Shaping a small helical binder for the endoribonuclease YbeY

The surface this binder covers on YbeY, from Legionellales, centres on a stretch of beta sheet with exposed hydrophobic side chains and acidic residues nearby. A helix borders it, as does a loop rich in acids and prolines. The binder is a 69-residue miniprotein that lays two helices across this surface.

Target sequence: MLCGLLSSHHKMQCDTRLYRKLLRLMKAPTIDLLHHTSSVVGPTLSLLNDWINAACNIAEPITQSDPSINKTLTVVITHHDAMVELNHTFRQKDRSTNVLSFPDEPLPGEIPSSWGDVVFCHETIEIEAEDLQIPVMHHYAHLTVHGWLHLLGYDHENDKDASIMESLETKILHTLGIPNPY

Starting binder: QTAQEKEVFLEAMIRAIKRAIVQLEVRIAEARREGEDDEEDEEDEERLERLLEKLEKLKEKLAEVKKEQ

Predicted starting complex, target first:
């Protein structure tokens, strides 16, 4: 019995070790949720874990890292005034204003311990969810998955890469019962 | 990314992490006062250790950025 892409109608158990290497399924990160101010808004740690676990079951990193290593993901929820400082810097680089992703850049020889950081502006996300007429937590879920895929190395700088990334986002959100955002 | 842009980001992250550390220290102190030692308390202590390490790394990166100016 050939495993994976050459499947047949014959009921045969294949060696899952090779199959898993081809899929490159990854271990979910340990998530540290931070609030830049004392105001506790946005998704709970439990929701973030649900969303990231769903993403890790479907998407593999493009970057050359060992997906079995337990690494952290830092999620920061910030507000408009604090984000203005960040947006001034990063909007000029054609980055999203609702979410910013900062991949970790370890020093040469350092063992990577972090995927990096995802930073949300809560007020922008609320306004966008209202404009789109969707639940704010569905919008957060989409942006969380989006920011995570950026840390895994996906981008959307051309139509082909954007299509790949949007397809992954849609597939992941579907497993969470969240409608296609596109 | 300019040194100023990196400095603003690092300072924002450091502020967020310091806030989270204070909140965890309060939770851990409250749990110790109540005489409990359960799985949630162990997770808080592990998270505190991770945040302290990240804070130290961010402070080092901030110092490096300031020297480039």
């Amino acid at each position: 019995m050939l495993c994976g892409l050459l499947s047949s109608h014959h009921k045969m158990q294949c060696d899952t070790r090779l199959y898993r290497k081809l899929l490159r399924l990854m271990k979910a990160p340990t998530i540290d949720l931070l609030h830049h101010t004392s105001s506790v808004v946005g998704p709970t740690l439990s929701l973030l874990n649900d969303w990231i676990n769903a993403a890790c079951n479907i998407a593999e990193p493009i970057t050359q890292s060992d997906p079995s290593i337990n690494k952290t993901l830092t999620v920061v929820i910030t507000h408009h005034d604090a984000m203005v400082e960040l947006n001034h810097t990063f909007r000029q680089k054609d980055r999203s204003t609702n979410v910013l992703s900062f991949p970790d850049e370890p020093l040469p020889g350092e063992i990577p311990s972090s995927w990096g950081d995802v930073v949300f502006c809560h007020e922008t996300i609320e306004i966008e969810a209202e404009d789109l007429q969707i639940p704010v937590m569905h919008h957060y879920a989409h942006l969380t998955v989006h920011g995570w895929l950026h840390l895994l190395g996906y981008d959307h700088e051309n139509d082909k890469d954007a299509s790949i990334m949007e397809s992954l986002e849609t597939k992941i959100l579907h497993t969470l019962g969240i409608p296609n955002p596109y | 990314q300019t040194a100023q842009e990196k400095e603003v980001f690092l300072e924002a992250m450091i502020r967020a992490i310091k806030r989270a550390i204070v909140q965890l220290e309060v939770r851990i102190a409250e749990a110790r006062r109540e005489g409990e030692d359960d799985e949630e308390d162990e997770e808080d202590e592990e998270r505190l250790e991770r945040l302290l390490e990240k804070l130290e790394k961010l402070k080092e990166k901030l110092a490096e950025v300031k020297k480039e100016q």

All structures and binding effects here are computed, so however reasonable they look, none is a measurement. Each variant is compared with the reference, the best design so far. Mutated residues belong to the binder, and the partners they touch belong to the target.

Problem: Gln1 rests on Phe90, Ala20 grazes Leu34, and Arg50 forms a salt bridge with Asp32. What affinity change is expected for Q1R+A20L+R50Y?

Solution: A predicted decrease, with no reliable pose. Tyrosine cannot replace the charge pairing with Asp32, though any of the mutations could be responsible.

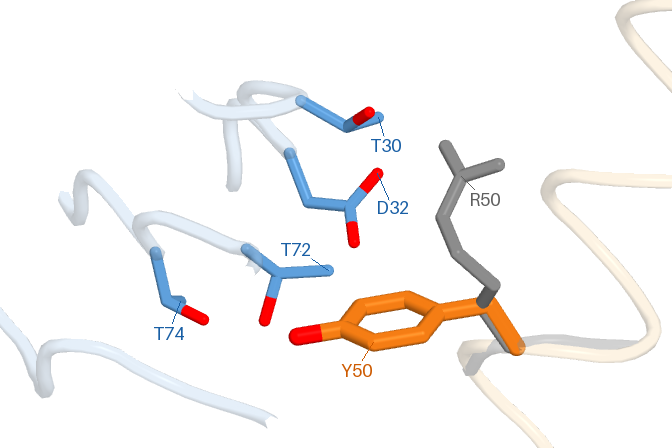
R50Y overlaid on the reference pose near target Asp32, with the old side chain gray, the new one orange and target residues blue. Throughout, dashed lines are the polar contacts of just the one model drawn; some don't hold up in repeat predictions, and the text doesn't count them.

Problem: Lys54, Lys57 and Lys61 pair with Asp117, Glu110 and Asp104, respectively. Is K54R+K57I+K61E predicted to bind more strongly than the reference, or more weakly?

Solution: More weakly, and the model finds no convincing placement. Removing one positive charge and reversing another probably suits this acidic patch poorly.

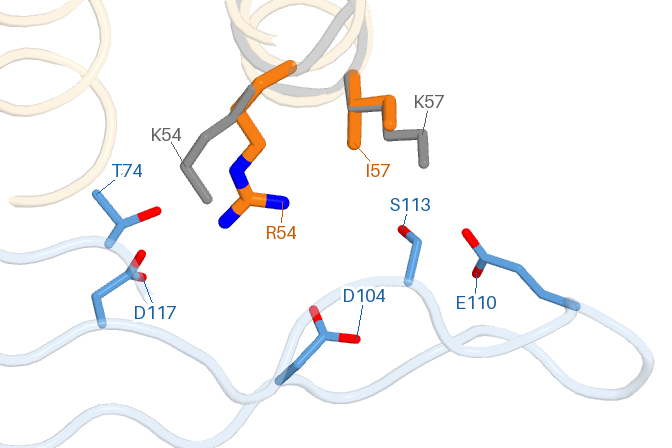
K54R+K57I overlaid on the reference pose near target Glu110, Ser113 and Asp117.

Problem: Val8 touches Glu85, while Arg19 lies against His36 and Thr37, hydrogen bonding to the His36 backbone. Is V8S+R19N a predicted gain or loss?

Solution: Seemingly neither, so the reference stays. Ser8 only brushes Leu86 and Thr89, and Asn19 keeps faint contact with the old partners of Arg19, suggesting that the original interactions contribute little.

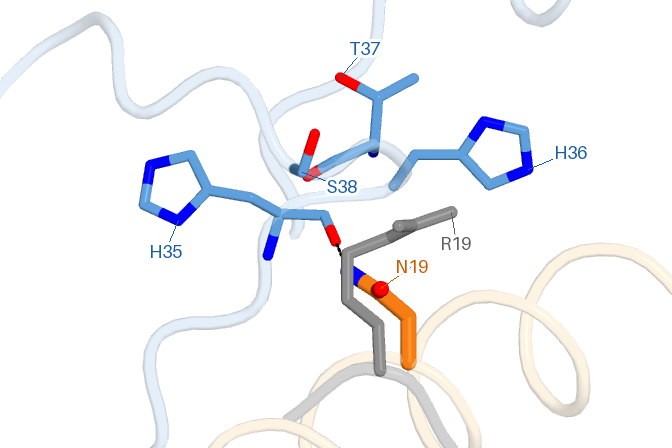
R19N beside target His36 and Thr37.

Problem: Gln1 sits on Phe90, Ala16 meets Leu34 and His36, and Ala20 just reaches Leu34. What happens to modelled binding with Q1M+A16V+A20T?

Solution: It increases, and this variant becomes the reference. Met1 spans Phe90 and Phe102, Val16 additionally reaches Val76, and Thr20 settles against Leu34. Together they probably cover the hydrophobic surface more fully.

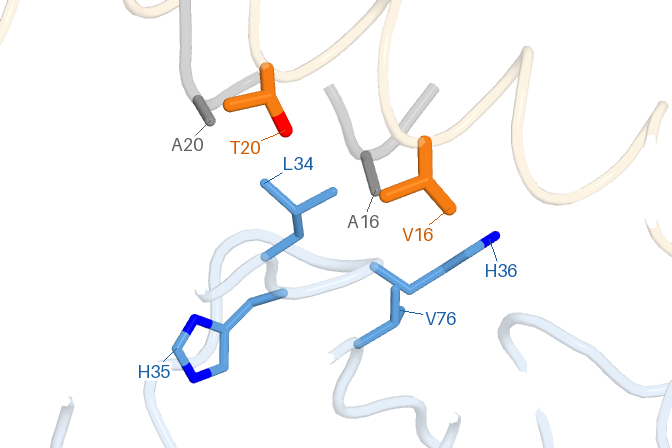
A16V+A20T with target Leu34, His36 and Val76.

Problem: Arg50, Lys54 and Lys57 form salt bridges with Asp32, Asp117 and Glu110. How is affinity expected to change with R50H+K54H+K57H?

Solution: A large predicted decrease, leaving no dependable pose. Histidine is shorter and mostly uncharged at neutral pH, so it is probably a poor partner for these acids.

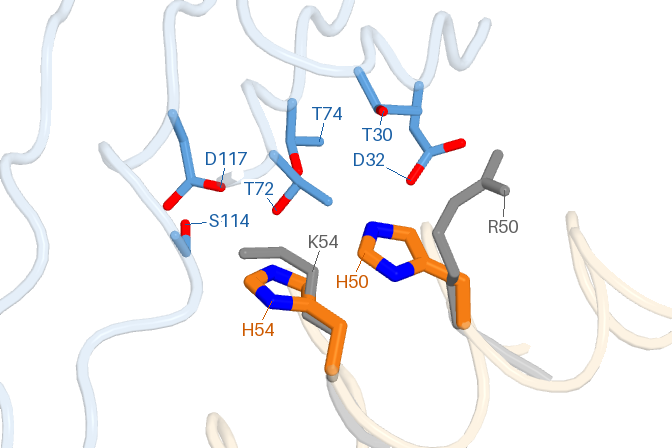
R50H+K54H overlaid on the reference pose near target Asp32, Thr74 and Asp117.

Problem: Arg15 has no lasting target contact in the current reference. Does R15E make a stronger or weaker binder in the model?

Solution: A stronger one, and the mutation is kept. Glu15 only grazes His36, while the binder's Lys61 gains contact with the target's Leu107. These small changes do not clearly explain the improvement.

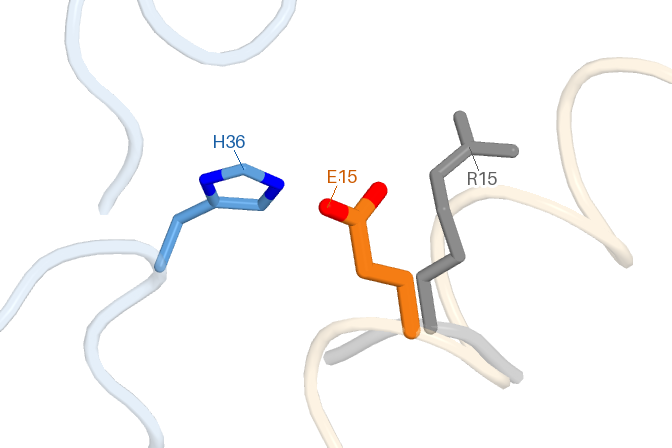
R15E near target His36.

Problem: Ala12 lightly touches Leu86, and Lys57 pairs with Glu110 and hydrogen bonds to Ser113. Would you expect a gain or a loss from A12L+K57E?

Solution: Apparently a large loss, with a different predicted pose. Leu12 meets Val76, but Glu57 holds no steady contact. Repulsion from Glu110 is a plausible cause, although the leucine's effect cannot be separated.

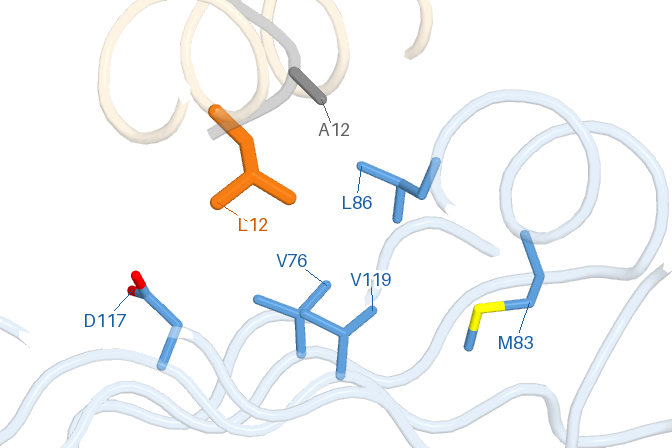
A12L among target Val76, Leu86 and Val119.

Problem: Lys61 pairs with Asp104, bonds to the Glu105 backbone and touches Leu107, whereas Glu64 has no steady partner. If we introduce K61R+E64V, what does predicted binding do?

Solution: It rises sharply, giving a new reference. Arg61 bridges both Asp104 and Glu110, and Val64 joins it against Leu107. The binder's Lys57 trades its Glu110 salt bridge for a hydrogen bond to the target's Ile111 backbone. Arginine's broad charged tip and valine's nonpolar surface seem well matched to this acidic loop with its exposed leucine.

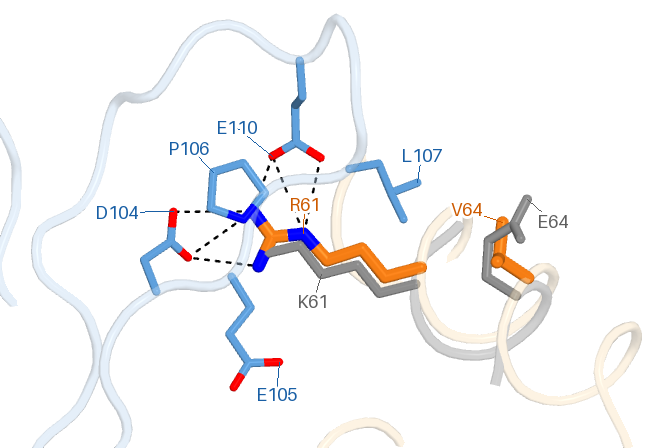
K61R+E64V against target Asp104, Leu107 and Glu110.

Problem: Glu5 lies on Thr89 and Phe90 and pairs with Lys93, while Lys54 touches Thr74 and pairs with Asp117. What is the expected affinity change for E5M+K54I?

Solution: A steep predicted drop, in a different pose. Met5 scarcely reaches Phe90, and Ile54 ends up by Leu34 and His35. The lost salt bridges may have helped to position the helices.

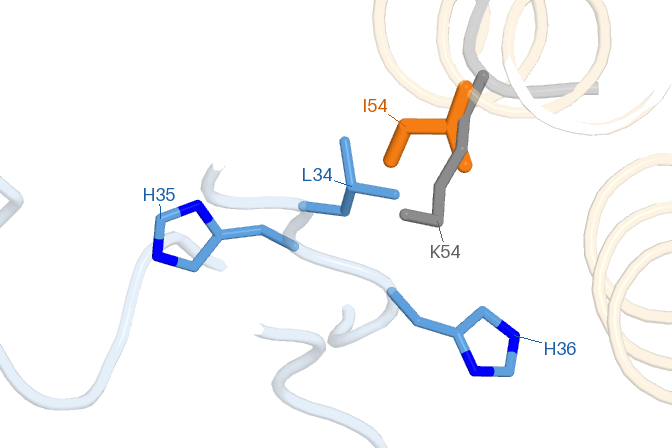
K54I near target Leu34 and His35, with the old binder overlaid on the new pose.

Problem: Phe9 nestles against Phe90, Phe102 and Asp117. Is F9D modelled as stronger or weaker than the reference?

Solution: Much weaker. The pose shifts, Asp9 hydrogen bonds to Gln92, and the binder's Met1 and Glu5 leave the target's Phe90. This single mutation suggests that a small, charged side chain cannot stand in for a ring between aromatic and acidic neighbours.

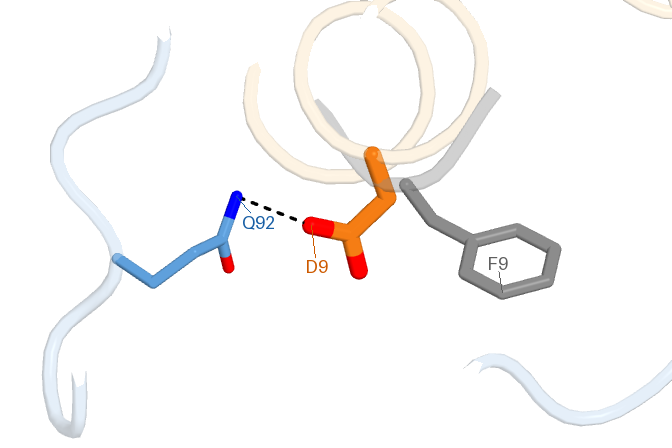
F9D near target Gln92, with the old binder overlaid on the new pose.

Problem: Phe9 meets Phe90, Phe102 and Asp117, Arg47 pairs with Asp32, and Val64 covers Leu107. Does F9L+R47Q+V64A look like a gain or a loss in the model?

Solution: A heavy loss. Leu9 touches Leu86 and Phe102, Gln47 offers Asp32 only a hydrogen bond, and Ala64 loses Leu107. The binder's Arg61 also lets go of the target's Glu110. Several weakened contacts may add up.

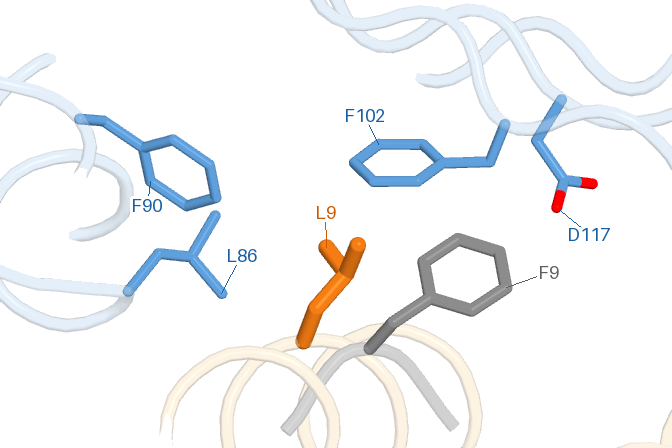
F9L with target Leu86, Phe90 and Phe102.

Problem: Ala12 now rests against Leu86, and Leu58 has no consistent partner. What happens to computed binding with A12F+L58Y?

Solution: It improves, and both mutations carry forward. Phe12 reaches His36, Val76, Thr78, Leu86 and Val119, apparently filling a largely hydrophobic hollow. Tyr58 hydrogen bonds to Asp117, which leucine cannot do. Either or both may account for the gain.

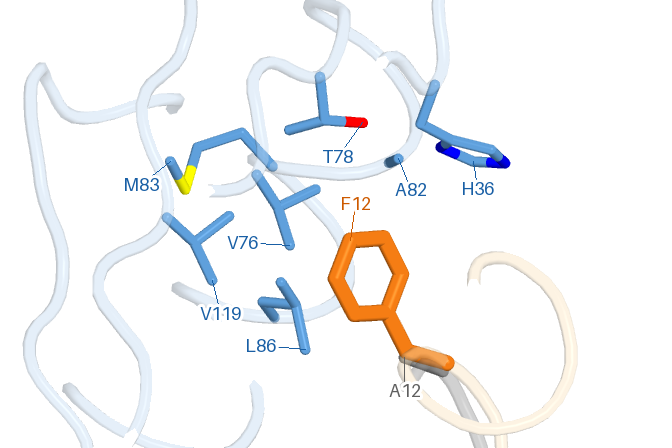
A12F among target His36, Val76, Thr78, Leu86 and Val119.

Problem: Glu5 touches Thr89 and Phe90, Arg19 hydrogen bonds to His36, and Asp37, in a binder loop, has no steady partner. What affinity change should we expect from E5Q+R19T+D37N?

Solution: None to speak of is predicted, and the reference stands. Gln5 keeps the packing and bonds to the Thr89 backbone, Thr19 skims His35 and His36, and Asn37 stays unengaged. The charges at these positions seem dispensable.

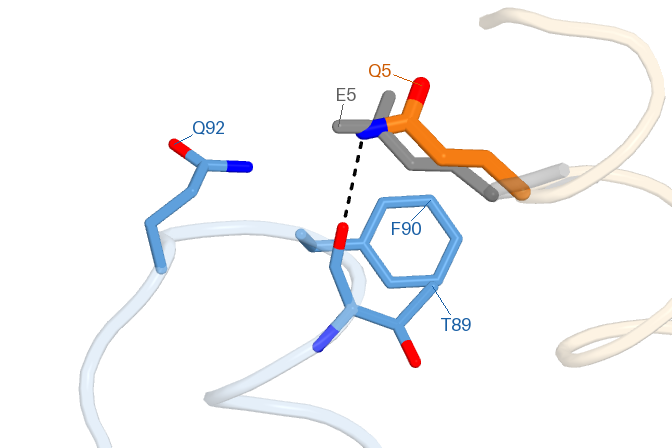
E5Q beside target Thr89 and Phe90.

Problem: Glu49 makes no sustained contact with the target. Is E49K predicted to be stronger or weaker?

Solution: Neither, so it is not adopted. Lys49 also finds no partner, and the binder's Arg19 loses its hydrogen bond to the target's His36. Added positive charge probably does little this far from the target's acids.

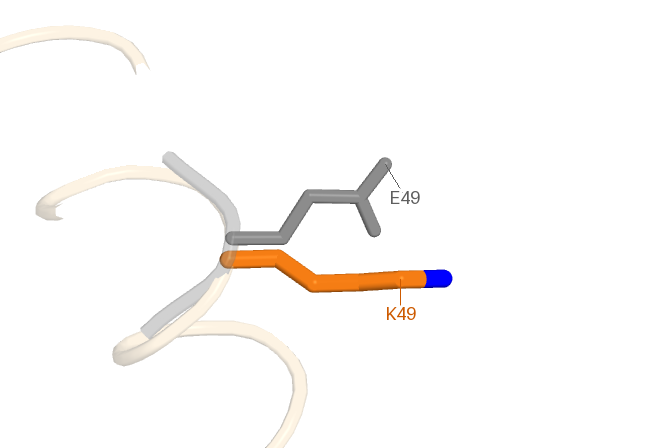
E49K, with no target residue close enough to draw.

Problem: Phe12 fills the hollow by Val76, Lys57 contacts Glu110, Ile111 and Ser113, and Arg61 bridges Asp104 and Glu110. Is F12Y+K57Y+R61E an expected gain or loss?

Solution: Seemingly a loss, in the model. Tyr12 hydrogen bonds to Thr78 but loses Val119, Tyr57 bonds to Glu110, and Glu61 has no stable partner. Giving up positive charge beside the acidic loop is the likeliest cause, though it is not isolated.

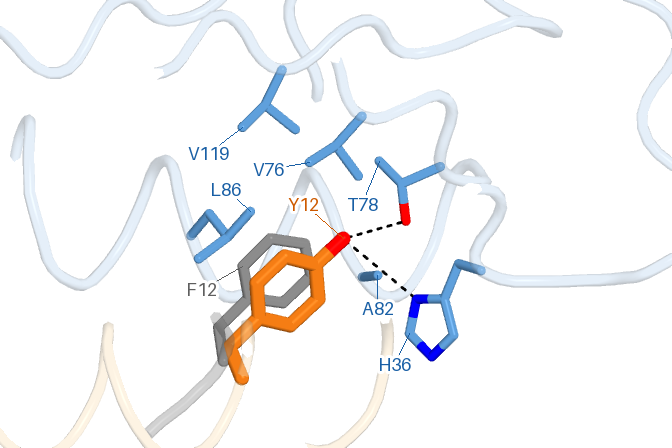
F12Y among target His36, Val76, Thr78 and Leu86.

Problem: Glu5 lies against Thr89 and Phe90, while Lys57 touches Glu110 and bonds to Ser113 and the Ile111 backbone. What does E5Q+K57R do to predicted binding?

Solution: It stays about level, and the reference is retained. Gln5 again bonds to the Thr89 backbone, and Arg57 keeps Glu110 and Ser113 but not Ile111. Both mutations preserve much of the original chemistry, which may explain the tolerance.

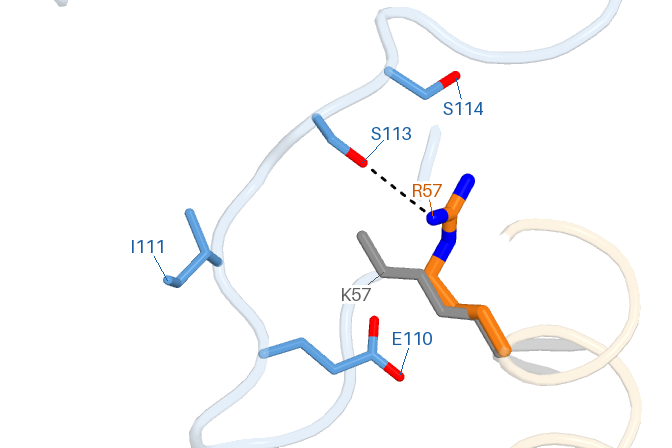
K57R near target Glu110, Ile111 and Ser113.

The best design is therefore the starting binder with Q1M+A12F+R15E+A16V+A20T+L58Y+K61R+E64V. It is predicted to bind far better than the start, with a confidently modelled interface.

Final binder: MTAQEKEVFLEFMIEVIKRTIVQLEVRIAEARREGEDDEEDEEDEERLERLLEKLEKYKERLAVVKKEQ

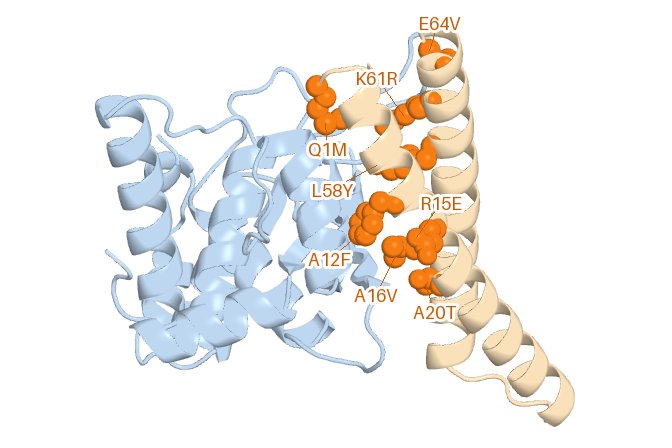
The final complex, with the target pale blue, the binder pale orange and side chains that differ from the start as orange spheres.

Along the binder's first helix, the predictions favor hydrophobic coverage: Phe9 against the target's Phe102, Phe12 in the hollow by Val76 and Leu86, and Met13, Val16 and Thr20 over the strip from Val76 to Leu34. Just ahead of that helix, Met1 covers the target's Phe90 and Phe102. Glutamate is preferred to arginine at binder position 15, for unclear reasons, while positions 19, 37 and 49 appear tolerant.

Along the second helix, they favor long, positive side chains facing acids: Arg47 and Arg50 at the target's Asp32, Lys54 at Asp117, lysine or arginine at position 57 by Glu110, and Arg61 between Asp104 and Glu110. The binder's Tyr58 adds a hydrogen bond to Asp117, and Val64 covers the target's Leu107. The predictions argue against an acid at binder position 9, 57 or 61, and against stripping the second helix of its positive charges, although most of that evidence comes from combined mutations.